Interviewer: The target is the bacillithiol system redox-active protein YtxJ from unclassified Paenibacillus.

Target, numbered sequentially: MIHVIQTLAELDAQIIQSQSIPTFIFKHSTRCGTSRNAHARVQQFIETITQEGHSFHLVMVRVIEEREISNEISRRFSIIHQSPQILLIRNGQLVWHASHQQIDPAQMRLALLGKL

Starting nanobody, also numbered sequentially: QVQLQESGGGLVQPGGSLRLSCAASGRTSGIEASSWFRQAPGKEREFVAVASLRSGSTFYADSVQGRFTVSRDDAKNTVYLQMNSLKPEDTAVYYCAIDPFARPVLARTYWGQGTQVTVSS

Backbone model:
Amino acid sequence: MIHVIQTLAELDAQIIQSQSIPTFIFKHSTRCGTSRNAHARVQQFIETITQEGHSFHLVMVRVIEEREISNEISRRFSIIHQSPQILLIRNGQLVWHASHQQIDPAQMRLALLGKL
Amino acid sequence: QVQLQESGGGLVQPGGSLRLSCAASGRTSGIEASSWFRQAPGKEREFVAVASLRSGSTFYADSVQGRFTVSRDDAKNTVYLQMNSLKPEDTAVYYCAIDPFARPVLARTYWGQGTQVTVSS
Repeated sequence: MIHVIQTLAELDAQIIQSQSIPTFIFKHSTRCGTSRNAHARVQQFIETITQEGHSFHLVMVRVIEEREISNEISRRFSIIHQSPQILLIRNGQLVWHASHQQIDPAQMRLALLGKL
Repeated sequence: QVQLQESGGGLVQPGGSLRLSCAASGRTSGIEASSWFRQAPGKEREFVAVASLRSGSTFYADSVQGRFTVSRDDAKNTVYLQMNSLKPEDTAVYYCAIDPFARPVLARTYWGQGTQVTVSS
């Protein structure tokens, strides 16, 4: 079950905590079938990487319901908004991202392990 | 550069209260968030609370929700943590942190040295 962040203060907490644990932010639309397919692939990643014992944090932003948070992510990391979109944050900085069909469990694993 | 000085820690009985302070000095312009973390012996540092200057909102770890309140005095560049209904599991070194998100590529979180809170019968 992926935690949905609902406030800008929670976004700040996630970015600050990324100094200790790499953090994925998954931007997702609940109104779009292609976002449901990306959500399923993200769930597959979580199951696989958890079995491997790697440390990470993954949270979700619903781009319509939490629009202010979605907009702040684009501003803070200087990235063009996409939905679906996944970002990997380390030490408060964006180190990797992917959108749409490029959201792929194998690529997310490589990004987490620093092999991209 | 920014220097952080925490104060207000100490020994308190279960159910008691403490108020922690974290005063920031030096180059404090551009601070967008002030937060509290804690570290118990043998455990990883964990998030406690954040006050976002940009949004004016706050966020708390589940373990402290409803018992702790973070606030800020912008004139003094000071963030506070009011801790009520303290429990033995709140025993930790408490650290404040500030994050100048204004330039995130070059930004660094600044940490204080910590203040000990001990909740014991």

Designer: The structures and outcomes are computed, not measured: what each mutation does is inferred from how a structure prediction model rates the interface.

Interviewer: The first candidate is S55Q. Ser55, in the binder's CDR2, packs against the target's Leu8. Is predicted binding lost with S55Q?

Designer: No, it's predicted to be preserved, so the starting design remains the current lead. Gln55 still packs on Leu8 and adds modelled hydrogen bonds to that residue's backbone and to the target's Glu68. Binder Leu106 also gains contact with Gln93. Those extra contacts bring no predicted benefit, and the model doesn't show why.

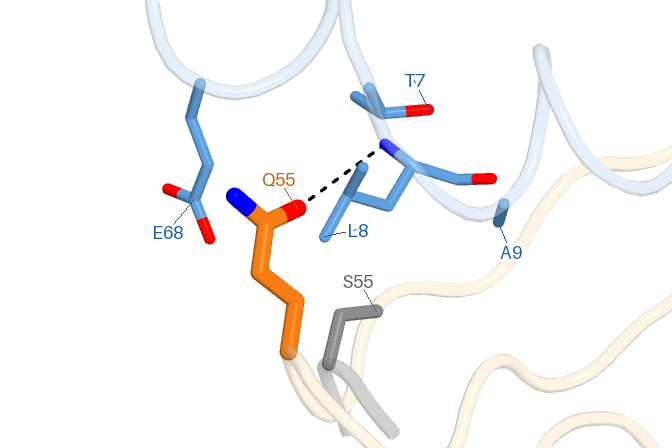
S55Q in close-up, with the old side chain in gray, the new one in orange and target residues Thr7, Leu8, Ala9 and Glu68 in blue. Dashes in these pictures mark polar contacts in a single prediction; the text goes by what most predictions agree on, which may be fewer bonds.

Interviewer: Next is V50T, also in CDR2, where Val50 packs on the target's Ala9. If you can, please tell me: with the V50T variant, does the binder become less sticky toward the target?

Designer: No, it's predicted to be equally sticky, and the current lead stays. Thr50 keeps the contact with Ala9. The two side chains are close in size, which probably explains the small effect.

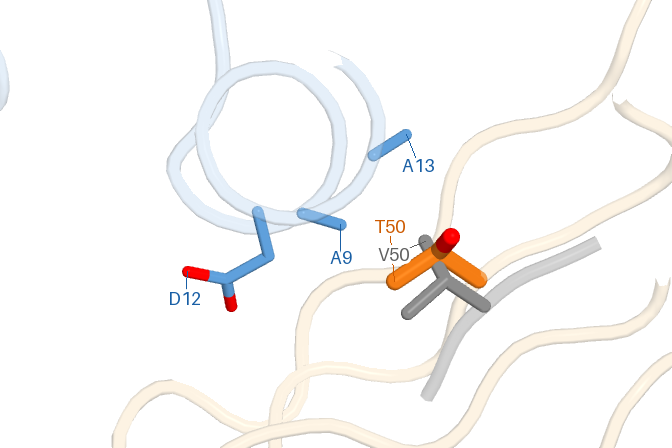
V50T in close-up, with target residues Ala9, Asp12 and Ala13.

Interviewer: Phe59, near the end of CDR2, packs on the target's Ala9 and Glu10. If we introduced F59R, should we expect the binder to improve?

Designer: No, expect a decline. The current lead is kept. The model can't place this candidate reliably on the target, so any new contacts for Arg59 are unknown. A likely reason is the loss of the aromatic ring's greasy surface, which a charged side chain doesn't replace.

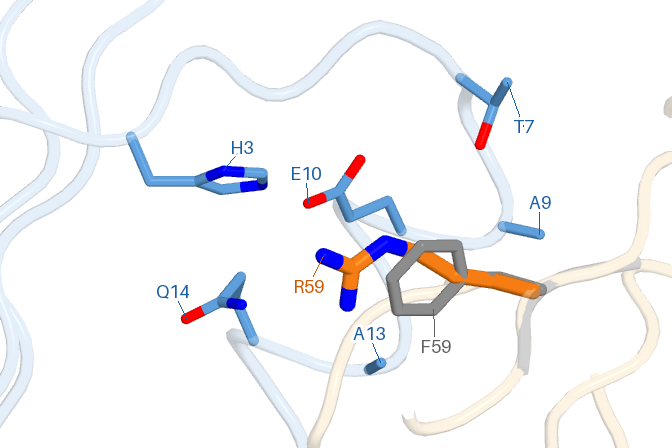
F59R laid onto the earlier design's pose, with target residues His3, Thr7, Ala9, Glu10, Ala13 and Gln14.

Interviewer: Ser57 in CDR2 makes only slight contact with the target's Leu8 and Ala9. Is the predicted binding of the binder to the target lower or higher after S57W?

Designer: Lower, by prediction, so the current lead is unchanged. Again the model settles on no trustworthy pose. Tryptophan is far larger than serine, and this position may simply need a small side chain.

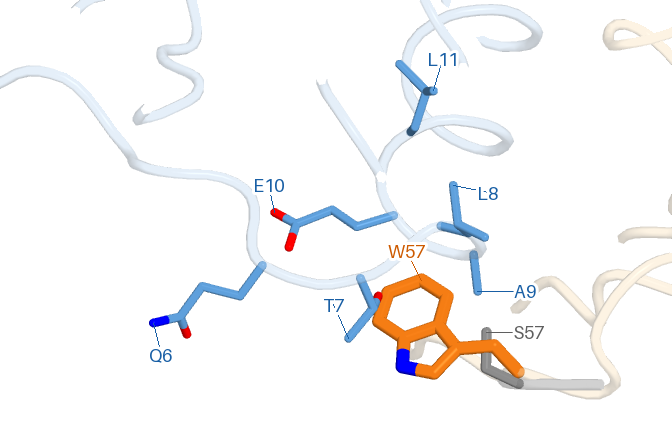
S57W laid onto the earlier design's pose, with target residues Gln6, Thr7, Leu8, Ala9, Glu10 and Leu11.

Interviewer: Now CDR3, where the binder's Asp99 sits against the target's Ile16. Would it be possible for you to tell me how predicted binding shifts, if at all, with the D99L variant?

Designer: It's predicted to shift upward, and D99L becomes part of the current lead. Leu99 packs on both Ile15 and Ile16. An oily side chain probably suits these isoleucines better than a charged one. There are costs elsewhere: binder Phe101 loses its contacts with Ile15 and Arg76, and binder Glu32 comes close to the like-charged Asp12, though it also packs on Arg76.

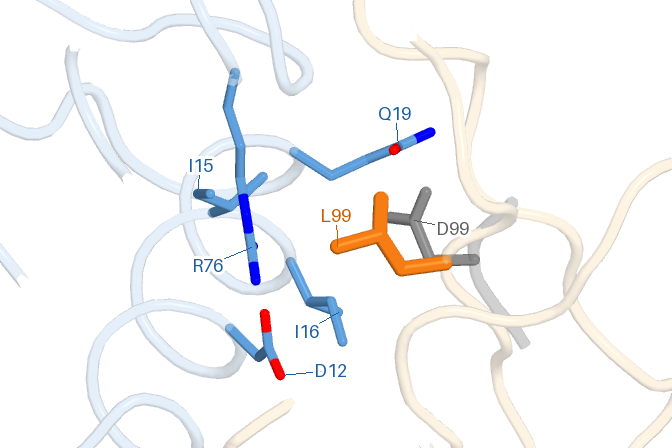
D99L in close-up, with target residues Asp12, Ile15, Ile16, Gln19 and Arg76.

Interviewer: With D99L in place, consider R108K. Arg108, in CDR3, only grazes the target's Gln19. Is this binder improved by R108K?

Designer: It appears not; nothing changes in the prediction, and the current lead stands. Lys108 has no steady contact with the target. Since the positive charge is kept and the original contact was slight, little was at stake.

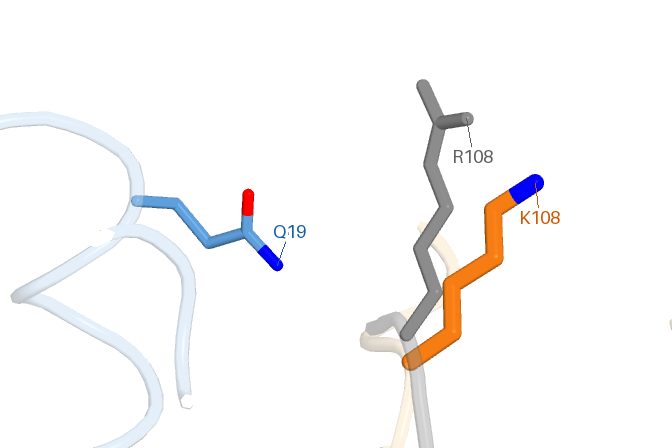
R108K in close-up, with target residue Gln19.

Interviewer: Back to Ser57, which now lightly touches the target's Thr7, Leu8 and Ala9. Is predicted binding lost with S57V?

Designer: Yes, predicted binding declines sharply, and the current lead is kept. The model finds no dependable pose. Valine is much smaller than tryptophan but still larger than serine, and it lacks a polar group, so either difference could matter.

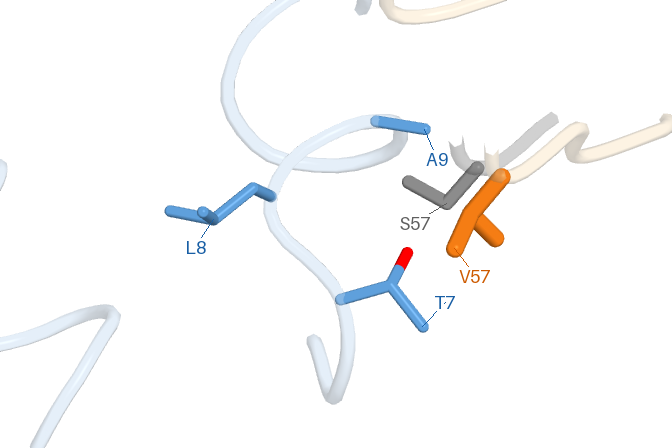
S57V in close-up, with target residues Thr7, Leu8 and Ala9.

Interviewer: Arg103, in CDR3, lies near the target's Arg75, positive beside positive. If you can, please tell me: with the R103M variant, does the binder become less sticky toward the target?

Designer: No, equally sticky by prediction, so the current lead remains. Met103 removes the like-charge pairing and packs on Arg75. That looks favorable on paper, yet the contacts don't explain why it gains nothing.

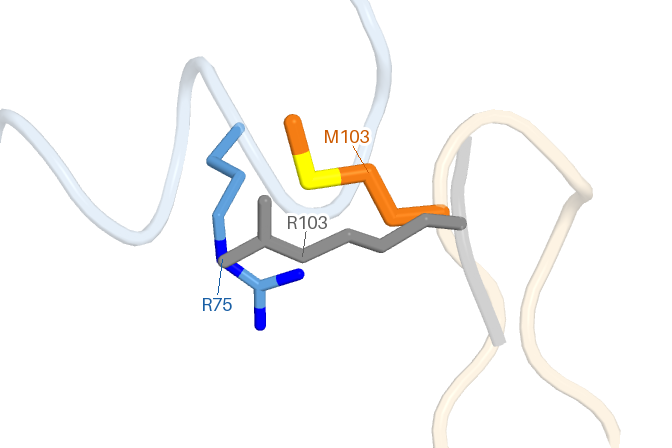
R103M in close-up, with target residue Arg75.

Interviewer: Ser52 in CDR2 packs on the target's Ala9 and hydrogen-bonds to Asp12. If we introduced S52H, should we expect the binder to improve?

Designer: No, expect no meaningful change; the current lead stays. His52 packs on Leu8 and Ala9 but gives up the hydrogen bond to Asp12. Elsewhere, binder Phe101 gains contact with Arg75 while binder Ser55 loses Leu8. The gains and losses may roughly cancel.

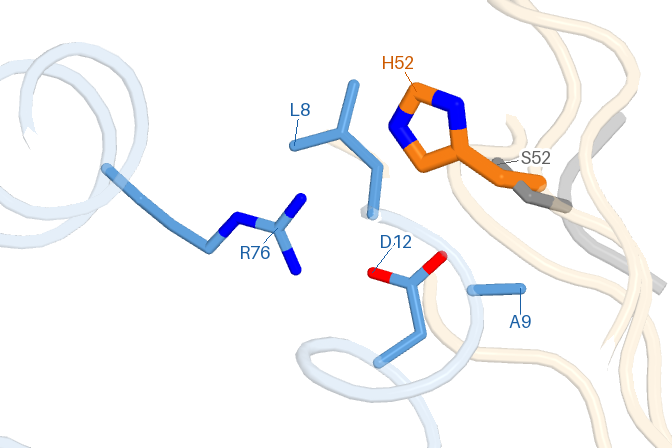
S52H in close-up, with target residues Leu8, Ala9, Asp12 and Arg76.

Interviewer: Ser55 still packs on the target's Leu8 in the current lead. Is the predicted binding of the binder to the target lower or higher after S55D?

Designer: Higher, by prediction, and S55D joins D99L in the current lead. Asp55 keeps Leu8 but sits near the like-charged Glu68, which should not help. Around it, binder Ser52 gains Leu8 and loses its hydrogen bond to Asp12, Leu99 reaches Asp12, and Trp111 hydrogen-bonds to Gln19. These mixed changes don't clearly account for the gain.

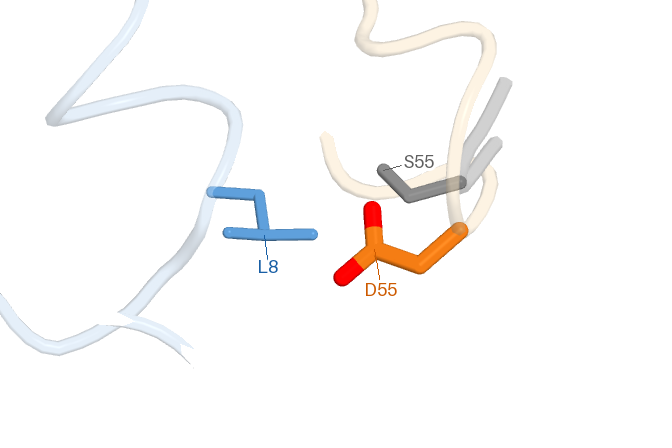
S55D in close-up, with target residue Leu8.

Interviewer: F59R can be tried again on this new lead, where Phe59 packs on the target's Ala9, Glu10 and Ala13. Would it be possible for you to tell me how predicted binding shifts, if at all, with the F59R variant?

Designer: It's predicted to shift downward, by a large margin, so the current lead is retained. This time Arg59 is placed: it packs on Ala9 and Glu10 and forms a salt bridge with Glu10. But contact with Ala13 is gone, the whole pose shifts, and Trp111 loses its hydrogen bond to Gln19. The new ion pair apparently doesn't make up for the lost aromatic surface.

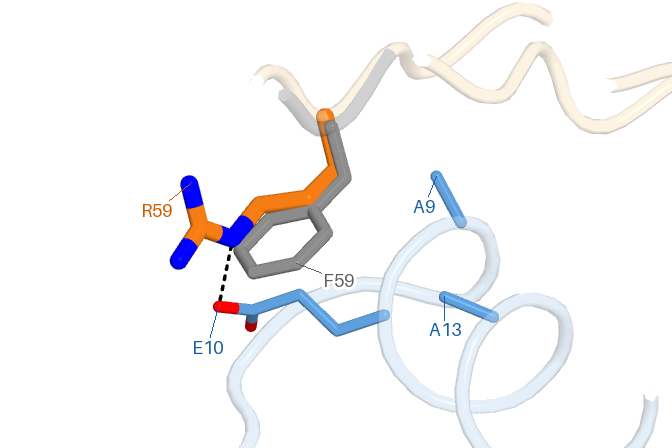
F59R in close-up, with target residues Ala9, Glu10 and Ala13.

Interviewer: In the current lead, Ser57's side chain hydrogen-bonds to the backbone of the target's Ala9. Is this binder improved by S57N?

Designer: It appears not; predicted binding worsens, and the current lead holds. Asn57 only brushes Thr7 and Ala9, without that hydrogen bond. Ser52 also loses Leu8, while Asp55 moves out of Glu68's reach. Asparagine is polar, so polarity alone seems not to be enough; serine's smaller size probably matters too.

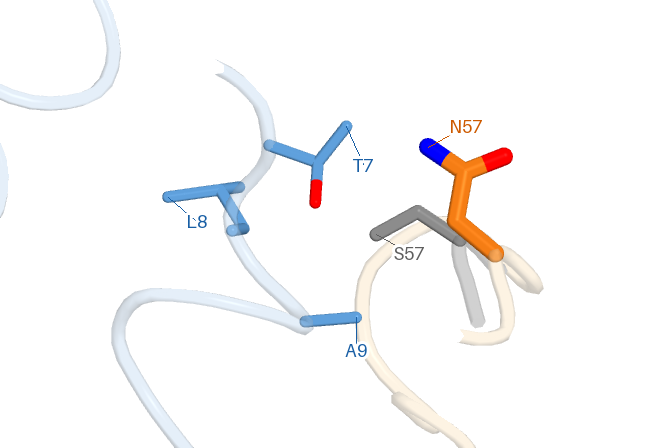
S57N in close-up, with target residues Thr7, Leu8 and Ala9.

Interviewer: Val105 in CDR3 has a faint contact with the target's Gln93. Is predicted binding lost with V105Q?

Designer: No, it's predicted to be preserved, and the current lead doesn't change. Gln105 has no steady contact with the target. So little touched the target here beforehand that a neutral result is unsurprising.

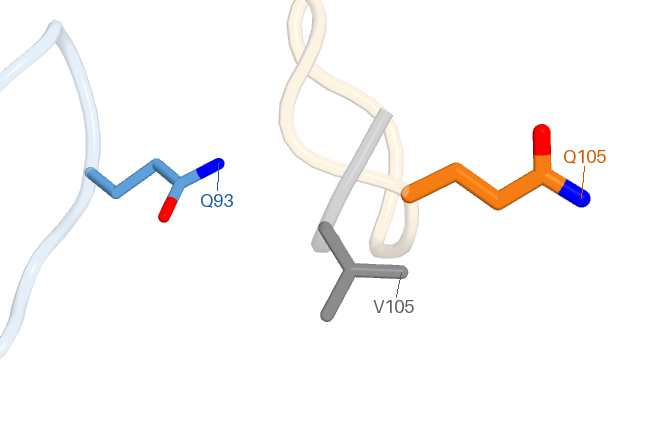
V105Q in close-up, with target residue Gln93.

Interviewer: Ser52 now packs on the target's Leu8 and Ala9, with no hydrogen bond to Asp12. If you can, please tell me: with the S52N variant, does the binder become less sticky toward the target?

Designer: No, it's predicted to become much stickier, and S52N enters the current lead beside D99L and S55D. Asn52 keeps Leu8 and Ala9 and adds a hydrogen bond to Asp12, a polar match that probably contributes. Nearby, Phe47 gains Ile16, and Val50 gains Asp12 and Ile16. In exchange, Ala33 and Leu99 lose Asp12, and Phe37 loses Gln17.

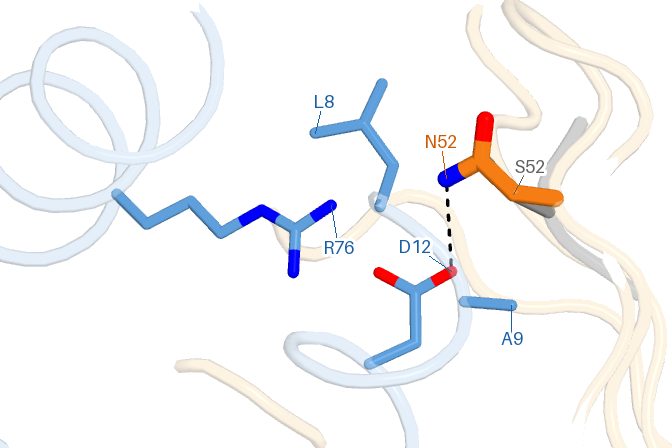
S52N in close-up, with target residues Leu8, Ala9, Asp12 and Arg76.

Interviewer: Ala107 in CDR3 has no steady contact with the target. If we introduced A107L, should we expect the binder to improve?

Designer: No, expect a decline; the current lead stays. Leu107 manages only a light touch on Gln93. Meanwhile, binder Glu32 loses its salt bridge with Arg75 and nears Asp12, Val50 loses Ile16, and Phe101 trades Asp12 for Arg75. Arg54 also ends up near the like-charged Arg76. The lost charge pairing may be part of the cost.

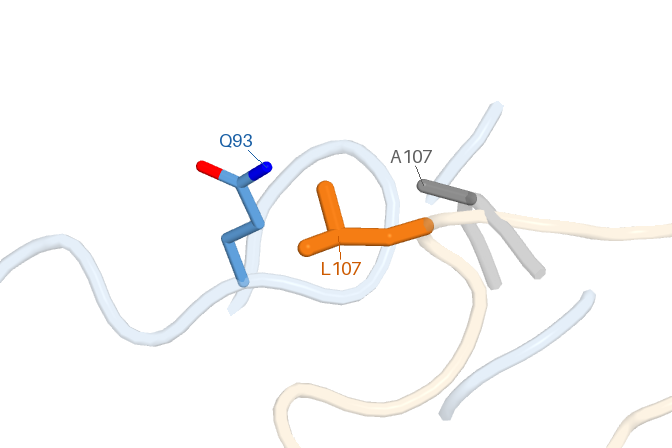
A107L in close-up, with target residue Gln93.

Interviewer: Asn52 packs on the target's Leu8 and Ala9 and hydrogen-bonds to Asp12. Is the predicted binding of the binder to the target lower or higher after N52Y?

Designer: Much lower, by prediction, so Asn52 remains in the current lead. The model offers no reliable pose. Tyrosine's bulk is probably too much for this spot.

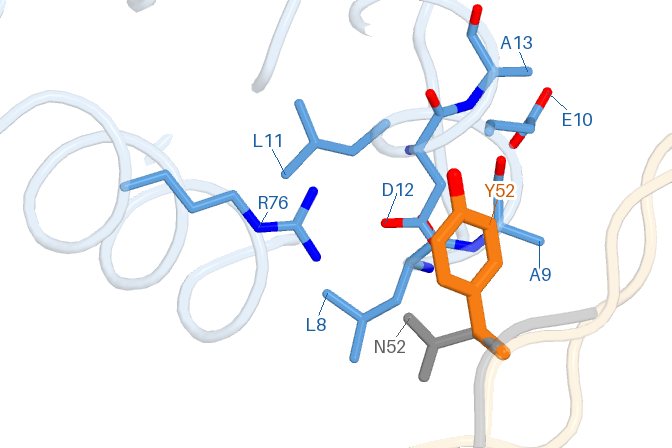
N52Y laid onto the earlier design's pose, with target residues Leu8, Ala9, Glu10, Leu11, Asp12, Ala13 and Arg76.

Interviewer: Leu106, in CDR3, packs on the target's Ile15, Ile16, Gln19 and Gly92. Would it be possible for you to tell me how predicted binding shifts, if at all, with the L106R variant?

Designer: It's predicted to shift downward, and the current lead is kept. Arg106 barely reaches Gln93, and the pose moves. Glu32 loses its salt bridge with Arg75, Phe47 loses Ile16 and Val50 loses Asp12. A charged side chain is probably a poor substitute for leucine beside two isoleucines.

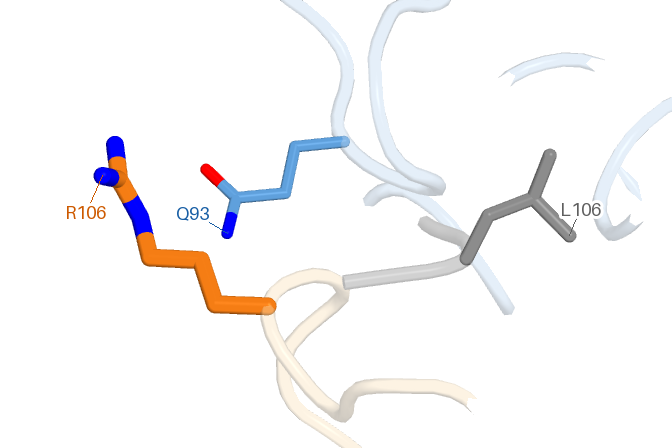
L106R, with the old binder laid onto the new pose, and target residue Gln93.

Interviewer: Glu32 in CDR1 forms salt bridges with the target's Arg75 and Arg76, despite lying near the like-charged Glu72. Is this binder improved by E32Y?

Designer: It appears not; predicted binding worsens greatly, and the current lead stands. Tyr32 packs on Asp12 and Arg76, but it has no negative charge to pair with the arginines, which is the likely reason. Phe47 also loses Ile16, Arg54 loses Leu8 and Phe101 loses Asp12.

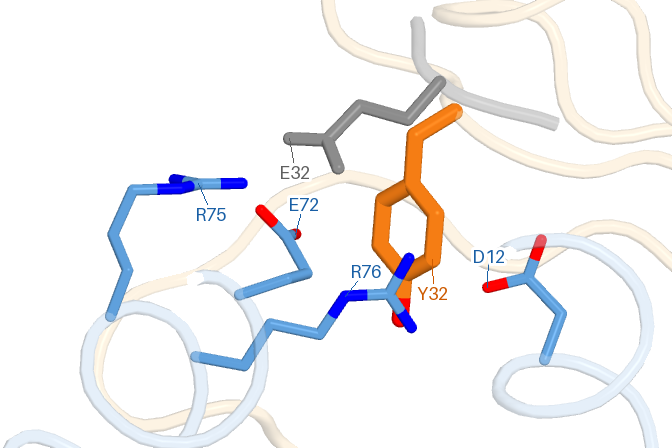
E32Y in close-up, with target residues Asp12, Glu72, Arg75 and Arg76.

Interviewer: Which design is the overall best?

Designer: The one carrying S52N + S55D + D99L, predicted to bind far better than the start.

Final design: QVQLQESGGGLVQPGGSLRLSCAASGRTSGIEASSWFRQAPGKEREFVAVANLRDGSTFYADSVQGRFTVSRDDAKNTVYLQMNSLKPEDTAVYYCAILPFARPVLARTYWGQGTQVTVSS

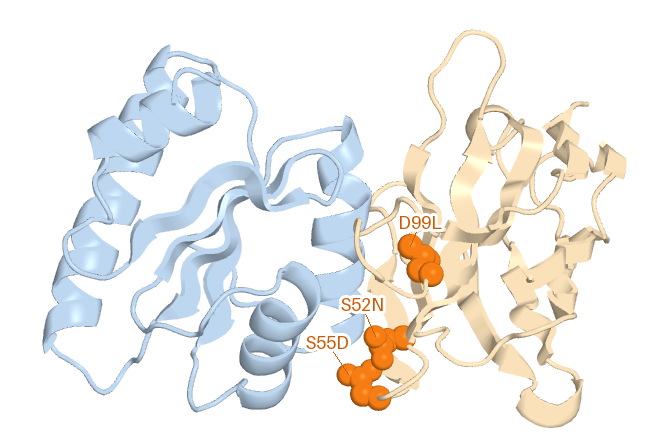
The whole final complex, with the target in pale blue, the binder in pale orange and the side chains that differ from the start as orange spheres.

Interviewer: What does this target want from a binder?

Designer: The predictions favor oily side chains against the helix carrying Ala9, Ala13, Ile15 and Ile16. Phe59 should stay aromatic as far as we can tell, since arginine fails there twice. Leucine is favored at 99 over aspartate, and at 106 over arginine.

Around that surface, charge and polarity need matching. Position 32 favors glutamate, facing Arg75 and Arg76. Arg54 pairs with Glu68 and Glu72 in the final model, though no mutation tests it. Position 52 favors asparagine, which reaches Asp12; histidine merely equals serine, and tyrosine does badly.

Position 57 favors serine: tryptophan, valine and asparagine all lose. Position 55 favors aspartate over serine, for reasons that remain unclear, while glutamine only matches serine. In the final model, Asp55's side chain hydrogen-bonds to Leu8's backbone.

Positions 50, 103, 105 and 108 tolerate the single swap tried at each, so they look like poor places to seek large gains. What to avoid is bulk at 52 and 57, a positive charge at 59 or 106, and loss of the negative charge at 32. Leucine at 107 is also unfavorable, even though alanine there has no steady contact with the target. All of this is prediction; whether the design really binds is unknown.